# Recognizing a Tryptophan-Centered Loop Beside an Acidic Helix

This site poses a mixed chemical problem. The target, a DUF2829 domain-containing protein from Methyloglobulus, offers a helix lined with polar and acidic residues, which runs into a loop carrying a tryptophan, a proline and a leucine. A binder has to satisfy the helix's charges and hydrogen-bonding groups while also covering the greasy loop. The binder is an antibody Fv. Structures and binding outcomes alike are computed estimates; none has been measured. Residues are numbered sequentially along each chain, not by an antibody scheme.

Target sequence: MNKSWSDSLKEATRQALQDCWPLSEDGCLHMKNGNGSFGTMRSGDLLDEKWLIKDKKTGAEYLYTSIDELIASGWAVD

Starting binder, the first template: VH: EVQLQQSGPELVQPGASVKISCKTSGYTFTDHNMHWVKQSHGKSLEWIGGIMTASGYTSYKQSFKDKATLTVDKSSSTAYMELNSLTSEDSAVYYCATDRLAYWGQGTLVTVSA VL: DILLTQSPAILSVSPGERVSFSCRASQSISRFLHWFQQRINGSPRLLIEYASRSISGIPSRFSGSGSGTDFTLTINSVESEDIADYYCQQNYGDVSTFGSGTKLEIK

A model of the two together, with the target as the first chain:
């Protein structure tokens, strides 16, 4: 079941990606997907504008071409 | 042009509270986080806390968690910081700043008198 | 909280000299270190973000370097308008801190 995120959460996701804040103590941005998945984004990748999400359970990596594509794919800040 | 306009100086008595405003213009309010910084006279800068303007998420330096409360009003593009239970140690200039501290307000002087 | 140690507390130089400011973090903060200038009676001004990334409108004589725990701000030829206090700030994680600052004086 896919959950659609609120406009406020999408805005917060964009804000976090643009400002690289707030990060967790592990230096990652933690993400959730409307499909029930969870992922991380590494601080180094964020600084390089590399929109790479690693699935926490499977380890699968998803590379997006833009913040808009990432959000449209169902990701939001956790 | 980006502008952060802070409310004017405050002269208050010990034990009182003060609420400082930071009105923004020249950018979309929810594009950037807001941070608050304290500077006592002749002393260094001290980070108080930050707020995600889109969601209201806040984080504070530990020493300010019982002192400061950060809020936003999206409809007026204004961020607020409330300081409670004021003492003379709270006398300082307080700044708001955005976007990894890229844009700063002019500062608000708070003076706590006996 | 991550402690930022700035040294020295005061730098006194002549115009045209090269000057370097040191900032050391108590733990690795990757490149999440930013440098600010504050002139007397002014608000702080961002000079360098993420250790070495230049800021539009900041003179090219300012540069930054470092990663991890040791960071340096350099002015390659000091001008009289550079008289100010200089601060480093980290935003690794969700709690930020500033260093205590270095005062730059011109002889």
């Amino acid at each position: 079941m896919n959950k659609s995120w609120s406009d406020s959460l999408k805005e917060a996701t964009r804000q976090a990606l643009q400002d690289c804040w707030p990060l967790s103590e592990d230096g990652c941005l933690h993400m959730k997907n409307g499909n029930g998945s969870f992922g991380t984004m590494r601080s180094g990748d964020l600084l390089d504008e590399k929109w790479l999400i690693k699935d926490k359970k499977t380890g699968a990596e998803y590379l997006y071409t833009s913040i808009d594509e990432l959000i449209a794919s169902g990701w939001a800040v956790d | 042009e980006v502008q952060l306009q802070q409310s004017g100086p405050e002269l208050v008595q010990p034990g009182a509270s003060v609420k400082i405003s930071c009105k923004t213009s020249g950018y979309t309010f929810t594009d950037h986080n807001m941070h608050w910084v304290k500077q006592s006279h002749g002393k260094s800068l001290e980070w108080i806390g930050g707020i995600m303007t889109a969601s209201g998420y806040t984080s504070y330096k530990q020493s300010f968690k019982d002192k400061a409360t950060l809020t936003v009003d999206k409809s007026s593009s204004t961020a607020y910081m409330e300081l409670n239970s004021l003492t003379s140690e709270d006398s300082a200039v307080y700044y708001c700043a955005t976007d990894r501290l890229a844009y700063w307000g002019q500062g608000t002087l708070v003076t706590v008198s006996a | 909280d991550i402690l930022l140690t700035q040294s020295p507390a005061i730098l006194s130089v002549s115009p045209g000299e090269r000057v370097s400011f040191s900032c050391r973090a108590s733990q690795s903060i990757s490149r999440f270190l930013h440098w600010f200038q504050q002139r007397i009676n002014g608000s702080p001004r961002l000079l360098i973000e993420y250790a070495s990334r230049s800021i539009s409108g900041i003179p090219s004589r300012f540069s930054g370097s470092g990663s991890g725990t040791d960071f340096t701000l350099t002015i390659n030829s000091v001008e009289s308008e550079d008289i100010a206090d200089y601060y480093c700030q980290q935003n690794y994680g969700d709690v930020s801190t500033f260093g205590s600052g270095t005062k730059l004086e011109i002889k």

In the template, the heavy chain lies mainly along the target helix from S8 to D19 and reaches W21 and P22. The light chain covers L23, G27, L47 and D48. Each candidate below changes the current template, which is replaced only when a candidate is predicted to do better.

1. The first candidate combines heavy D31->L and light Y50->S. Heavy D31 makes a backbone hydrogen bond to target Q18; light Y50 hydrogen-bonds to the backbone of D19 and lies against L47. In this variant, the interaction with the target is predicted to be weakened, and the template stays. Heavy L31 keeps its backbone bond, but light S50 loses the one to D19 and only grazes L47. Serine is probably too small to replace the tyrosine ring.

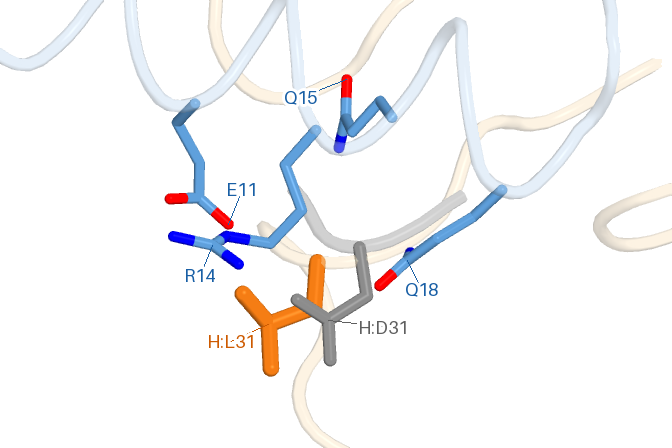
Heavy D31->L beside target E11, R14, Q15 and Q18, with the old side chain gray, the new one orange and the target blue. The close-ups each come from a single predicted structure, whose polar contacts are dashed; a bond that most other predictions lack is treated as absent in the text.

2. The next pair is heavy T58->A with light A51->I. Neither original residue has a steady contact with the target. Taken together, the mutations appear to disfavor binding strongly in the model, and the template is kept. The predicted complex is too uncertain for new contacts to be read, so the contacts offer no explanation.

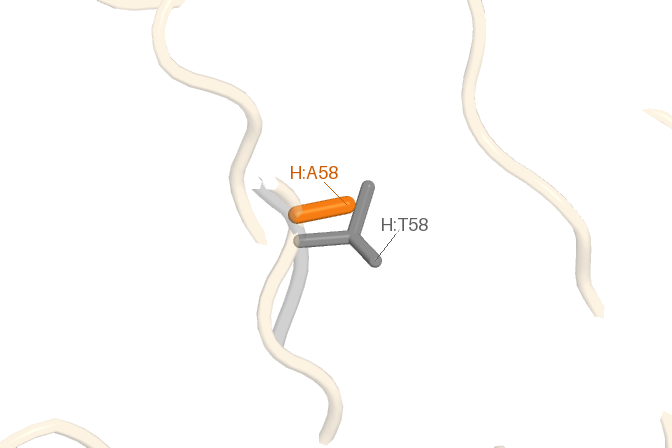
Heavy T58->A, with no target residue close enough to be drawn.

3. A change is made at heavy D31->S and light D94->V. Heavy D31 has its backbone bond to Q18; light D94 rests on P22 and pairs backbone to backbone with L23. The predicted outcome for binding is a steep decline, so the template is unchanged. Heavy S31 keeps the Q18 bond and adds a hydrogen bond to E11. Light V94 loses both earlier contacts and gains a backbone bond to W21. The lost contacts in the loop may contribute, though the two mutations are not separated.

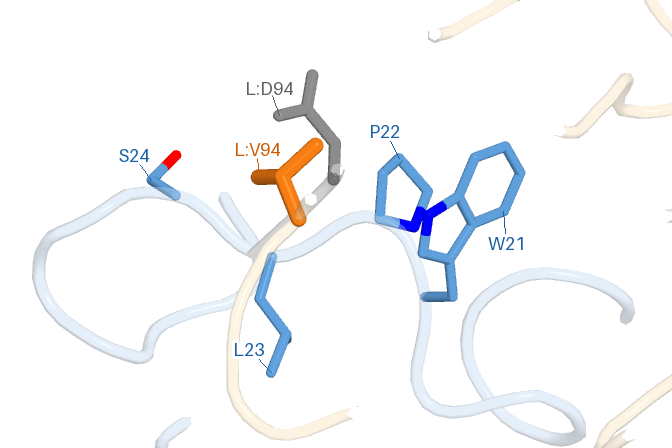
Light D94->V beside target W21, P22, L23 and S24.

4. This candidate carries heavy A54->D and light R31->K. Heavy A54 sits on E11 and A12, with a backbone bond to S8; light R31 lies against L47 and forms a salt bridge with D48. Relative to the template, the pair is predicted to bind much worse, and it is not carried forward. No reliable placement emerges for either new residue. One plausible problem is the larger, negatively charged heavy D54 where alanine had faced E11.

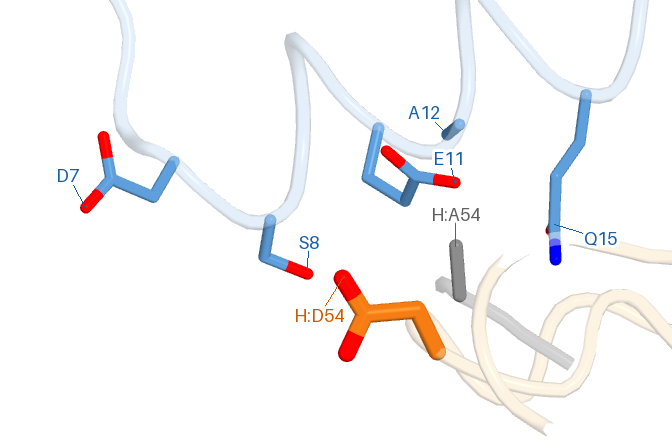
Heavy A54->D beside target D7, S8, E11, A12 and Q15.

5. Here the mutations are heavy N33->D and heavy Y57->F. Heavy N33 touches Q15 and W21, bonds to D19 through both backbone and side chain, and also bonds to the backbone of W21. Heavy Y57 covers W21 and P22. The model says this pair weakens the interface with the target, and the template remains. Heavy F57 keeps both of its contacts. Heavy D33 keeps the backbone bond to D19 but loses the side-chain bonds, placing one acid near another; that repulsion is a likely cost. The salt bridge from heavy K74 to E11 also disappears.

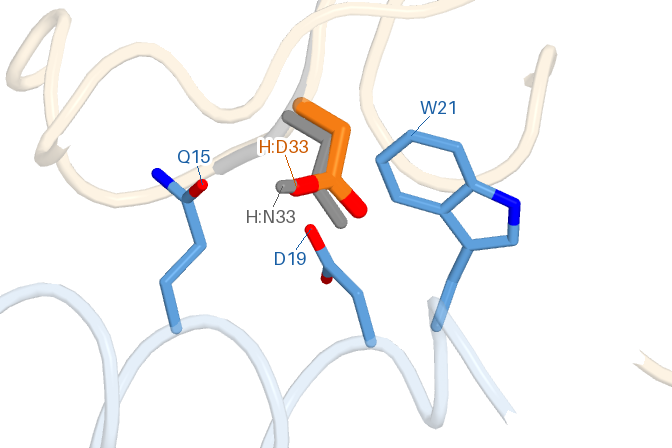
Heavy N33->D beside target Q15, D19 and W21.

6. Heavy M52->F is tried with light D94->S. Heavy M52 nestles among A12, Q15, A16, W21 and P22, while light D94 holds P22 and L23 as before. In this variant, the interaction with the target is predicted to be weakened, leaving the template in place. Heavy F52 reaches the same five residues. Light S94 keeps its pairing with L23 and gains a backbone bond to W21, but leaves P22. Elsewhere, heavy H32 loses its hydrogen bond to D19 and heavy N33 loses two of its bonds, which may account for part of the decline.

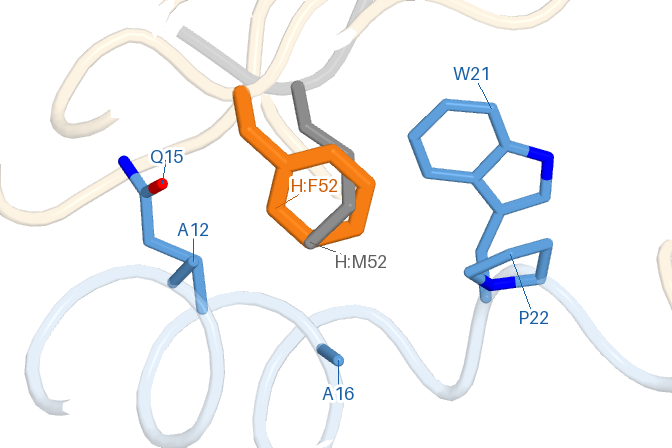
Heavy M52->F beside target A12, Q15, A16, W21 and P22.

7. Three mutations arrive together: heavy N33->S, heavy I51->N and light F32->I. Heavy N33 has the D19, Q15 and W21 contacts already described, heavy I51 only skims W21, and light F32 covers C20, L23, S43 and L47. Taken together, they appear to favor binding in the prediction, and this candidate becomes the template. Heavy S33 keeps its backbone bond to D19 and its contact with W21; heavy N51 lightly meets Q15 and W21; light I32 makes only slight contact with its four former neighbors. Light N91 now rests on W21, while heavy Y57 and S59 move off it. More contact is lost than gained, so the contacts do not explain the improvement.

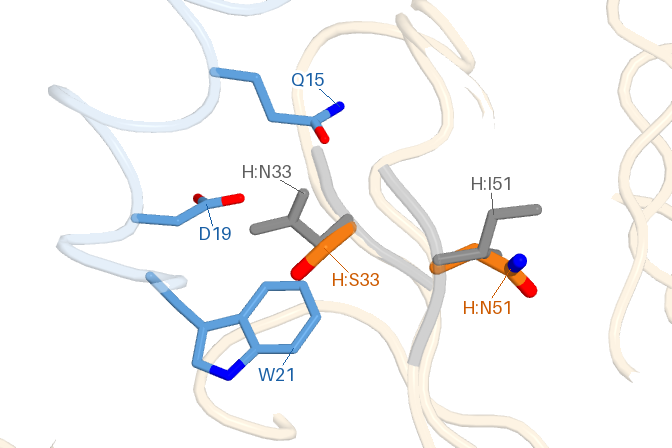
Heavy N33->S and heavy I51->N beside target Q15, D19 and W21.

8. A change is made to the new template: heavy Y57->V, light Y50->W and light G93->A. Heavy Y57 touches P22, light Y50 bonds to the backbone of D19 and covers L47, and light G93 pairs backbone to backbone with L23. The predicted outcome for binding is a large decline, and the template stands. Heavy V57 has no steady contact, light W50 keeps only L47, and light A93 merely brushes W21 and L23. Losing the pairing with L23 may be one cost among several.

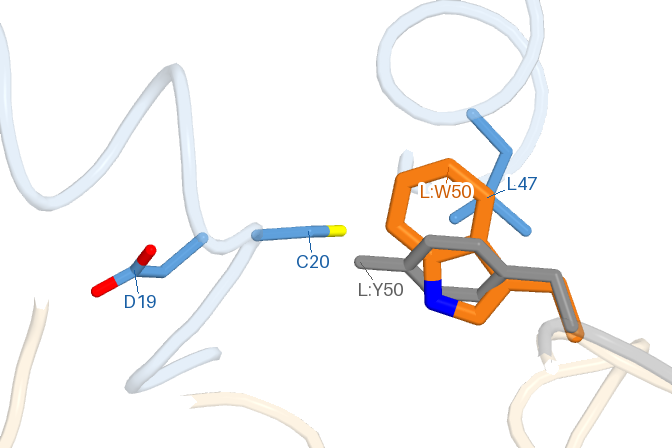
Light Y50->W beside target D19, C20 and L47.

9. The next candidate has heavy G50->M, heavy A54->H and light N91->R. Heavy G50 grazes W21, heavy A54 sits close to S8, E11 and A12, and light N91 rests on W21. Relative to the template, this candidate is predicted to bind far worse, and it is set aside. None of the new residues can be placed with confidence. All three side chains are larger than those they replace, so crowding is a reasonable suspicion.

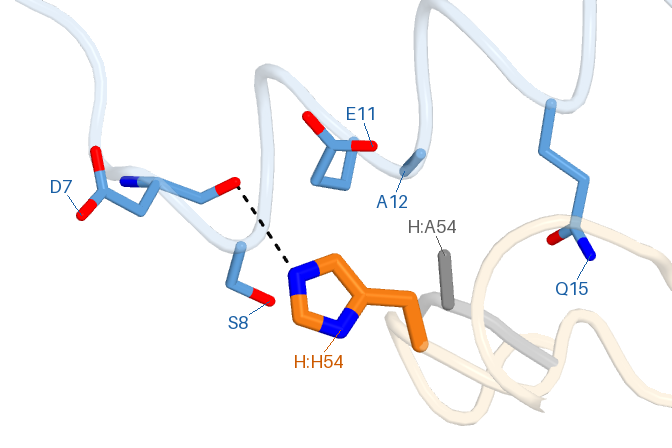
Heavy A54->H beside target D7, S8, E11, A12 and Q15.

10. Three light-chain mutations follow: R31->M, G93->I and D94->L. Light R31 covers L47 and bridges to D48; light G93 and D94 both pair with the backbone of L23, and D94 also touches P22. The model says the set greatly weakens the interface with the target, so the template is retained. The new contacts cannot be read reliably. Methionine has no charge with which to answer D48, which may be part of the loss.

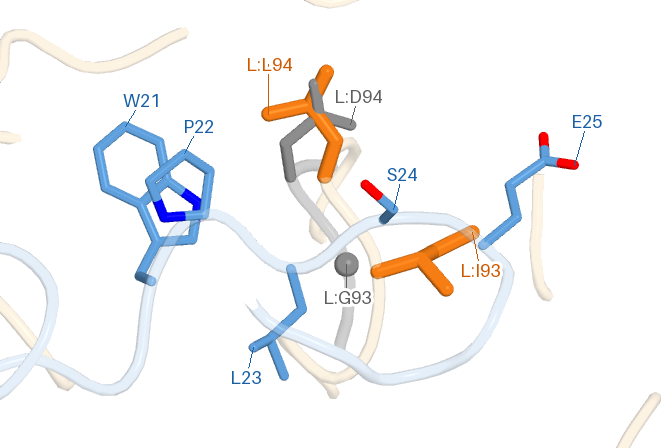
Light G93->I and light D94->L beside target W21, P22, L23, S24 and E25.

11. Heavy N51->I, which restores the starting residue, is paired with light N91->Q. Heavy N51 lightly meets Q15 and W21; light N91 rests on W21. In this variant, the interaction with the target is predicted to be strengthened, and it becomes the template. Heavy I51 and light Q91 touch the same residues as their predecessors, and light D94 adds a backbone bond to W21. That extra bond may help, but the contribution of each mutation is unresolved.

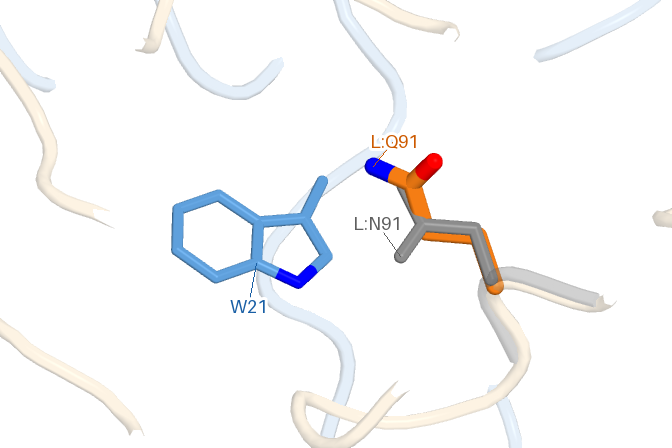
Light N91->Q beside target W21.

12. Neighboring light-chain positions change next: D94->V and V95->T. Light D94 has backbone bonds to W21 and L23 and touches P22; light V95 has no steady target contact. Taken together, the mutations appear to disfavor binding strongly in the model, and the template holds. Yet light V94 retains every listed contact, and light T95 slightly touches W21. The contacts do not explain the drop.

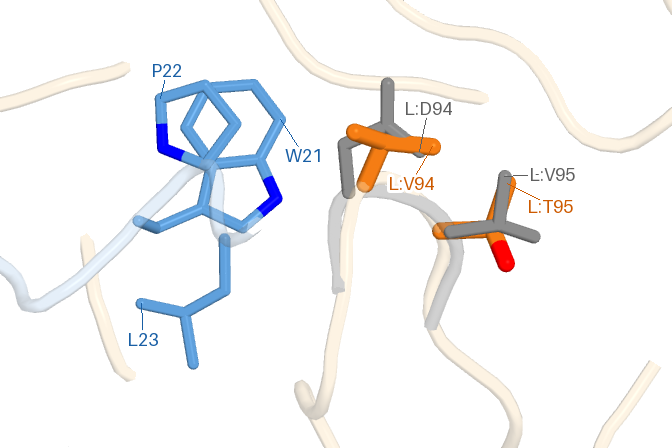
Light D94->V and light V95->T beside target W21, P22 and L23.

13. A change is made at heavy T53->P and heavy D99->G. Heavy T53 bonds to Q15 through both backbone and side chain; heavy D99 lies against D19, with like charges close together. The predicted outcome for binding is an improvement, and this candidate becomes the template. Heavy P53 and G99 now make only slight contact with Q15 and D19. Heavy T30 and H32 lose backbone bonds to Q15, but T30 settles on E11, and light Y92 gains a hydrogen bond to the backbone of D26. Removing the repulsion between heavy D99 and D19 is a likely benefit, though T53->P came with it.

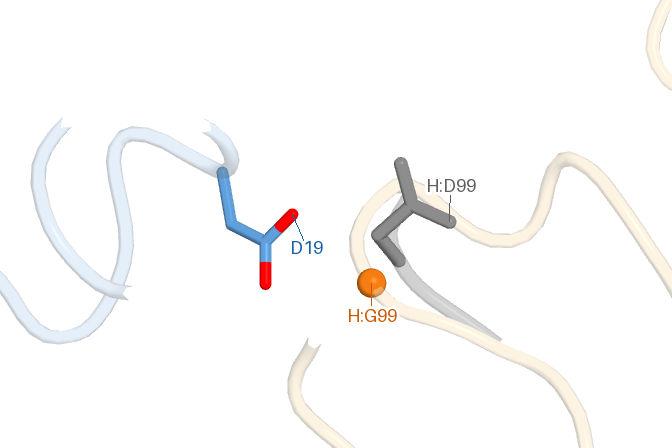
Heavy D99->G beside target D19.

14. This candidate joins heavy A54->F to light R53->N. Heavy A54 touches S8, E11 and A12; light R53 hydrogen-bonds to the backbone of L47. Relative to the template, the pair is predicted to bind much worse, and the template is kept. Heavy F54 still meets S8 and E11 but leaves A12, while light N53 loses its target contact. The shorter asparagine probably fails to reach L47, and the bulk of phenylalanine may also cost something.

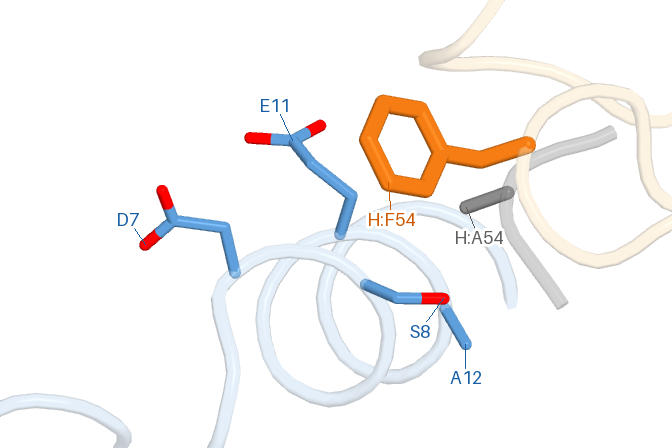
Heavy A54->F beside target D7, S8, E11 and A12.

15. Heavy T30->H is combined with light Y50->F. Heavy T30 lies against E11, and in this template light Y50 touches only L47. The model says the pair leaves the interface with the target about as strong as before, so the template does not change. Heavy H30 still meets E11, and light F50 covers both C20 and L47. The aromatic ring appears to matter more here than the tyrosine's hydroxyl.

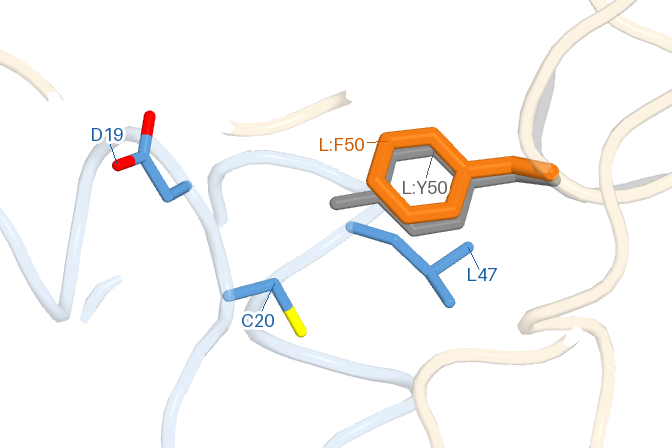
Light Y50->F beside target D19, C20 and L47.

16. The heavy chain takes H32->Y, S33->N and G99->R. Heavy H32 touches and hydrogen-bonds to D19; heavy S33 bonds to D19 through backbone and side chain and rests on W21; heavy G99 only skims D19. In this variant, the interaction with the target is predicted to be greatly weakened, and the template stays. Heavy Y32 loses its bond to D19. Heavy N33 keeps the serine's contacts and adds a bond to the backbone of W21, while heavy R99 finds no steady contact despite its charge being opposite to that of D19. The lost H32 bond may contribute, but it hardly accounts for so large a drop.

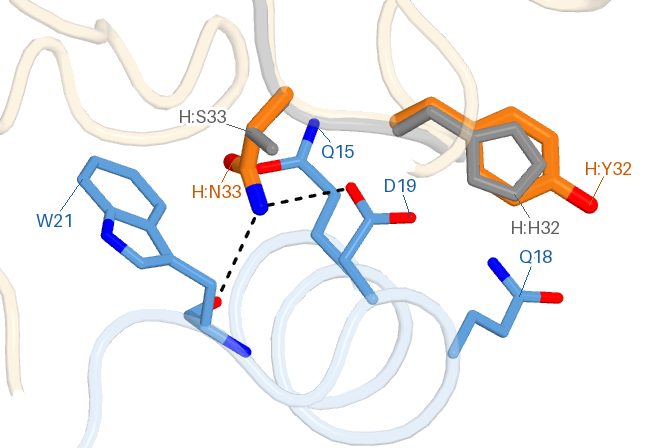
Heavy H32->Y and heavy S33->N beside target Q15, Q18, D19 and W21.

17. Heavy S33->V is tested with light Y50->L. Heavy S33 has its two bonds to D19 and its contact with W21; light Y50 covers L47. Taken together, they appear to disfavor binding strongly in the prediction, and the template is unchanged. Heavy V33 keeps the backbone bond and touches Q15, D19 and W21, and light L50 stays on L47. Valine cannot replace serine's side-chain hydrogen bond to D19, a plausible part of the loss.

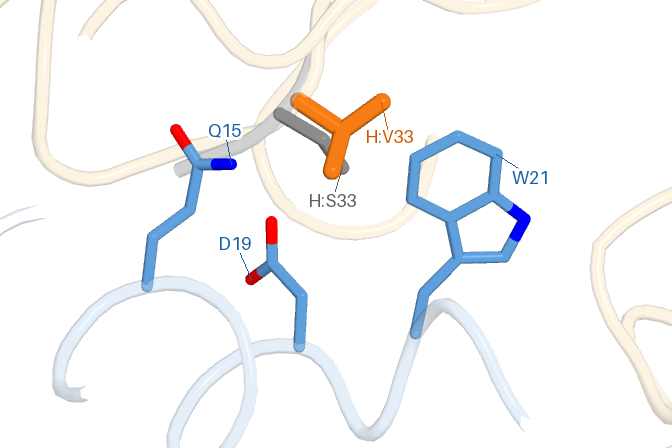
Heavy S33->V beside target Q15, D19 and W21.

The overall best is the candidate from paragraph 13, predicted to bind far better than the starting binder. It differs by heavy N33->S, T53->P and D99->G, and by light F32->I and N91->Q.

Final binder: VH: EVQLQQSGPELVQPGASVKISCKTSGYTFTDHSMHWVKQSHGKSLEWIGGIMPASGYTSYKQSFKDKATLTVDKSSSTAYMELNSLTSEDSAVYYCATGRLAYWGQGTLVTVSA VL: DILLTQSPAILSVSPGERVSFSCRASQSISRILHWFQQRINGSPRLLIEYASRSISGIPSRFSGSGSGTDFTLTINSVESEDIADYYCQQQYGDVSTFGSGTKLEIK

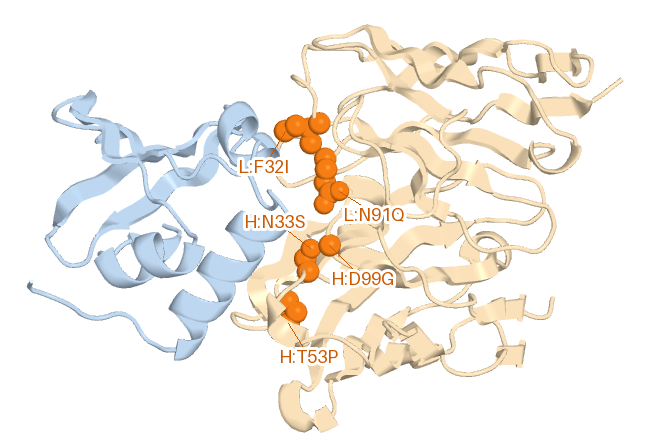
The whole final complex, with the target pale blue, the binder pale orange and the side chains that differ from the start shown as orange spheres.

What this target wants, as far as the predictions go, is close-fitting polar contact on the helix and well-anchored cover over the loop. Because nearly every lesson comes from mutations made together, each is a tendency rather than a rule.

On the heavy chain, position 33 favors a small polar side chain that can bond to D19 while touching W21; the candidates with aspartate or valine there decline. Position 54 favors alanine against S8, E11 and A12, since every candidate with a larger residue there falls sharply. Methionine at 52 suits the pocket between helix and loop, and phenylalanine brings no visible gain in contact. At 99, near D19, the predictions favor glycine over a negative charge, but the candidate with arginine also fares badly, so opposite charge alone is no remedy.

On the light chain, position 50 favors a tyrosine or phenylalanine ring over L47; candidates with serine, leucine or tryptophan decline. Arginine at 31 answers D48, and arginine at 53 reaches the backbone of L47. Glutamine at 91 sits well on W21. Glycine at 93 and aspartate at 94 are best left alone: every candidate that changes either one is predicted to lose ground, even when the contacts at 94 survive.

The main things to avoid are added negative charge facing E11 or D19, bulk at heavy 54, and disturbance of the light-chain loop that pairs with L23.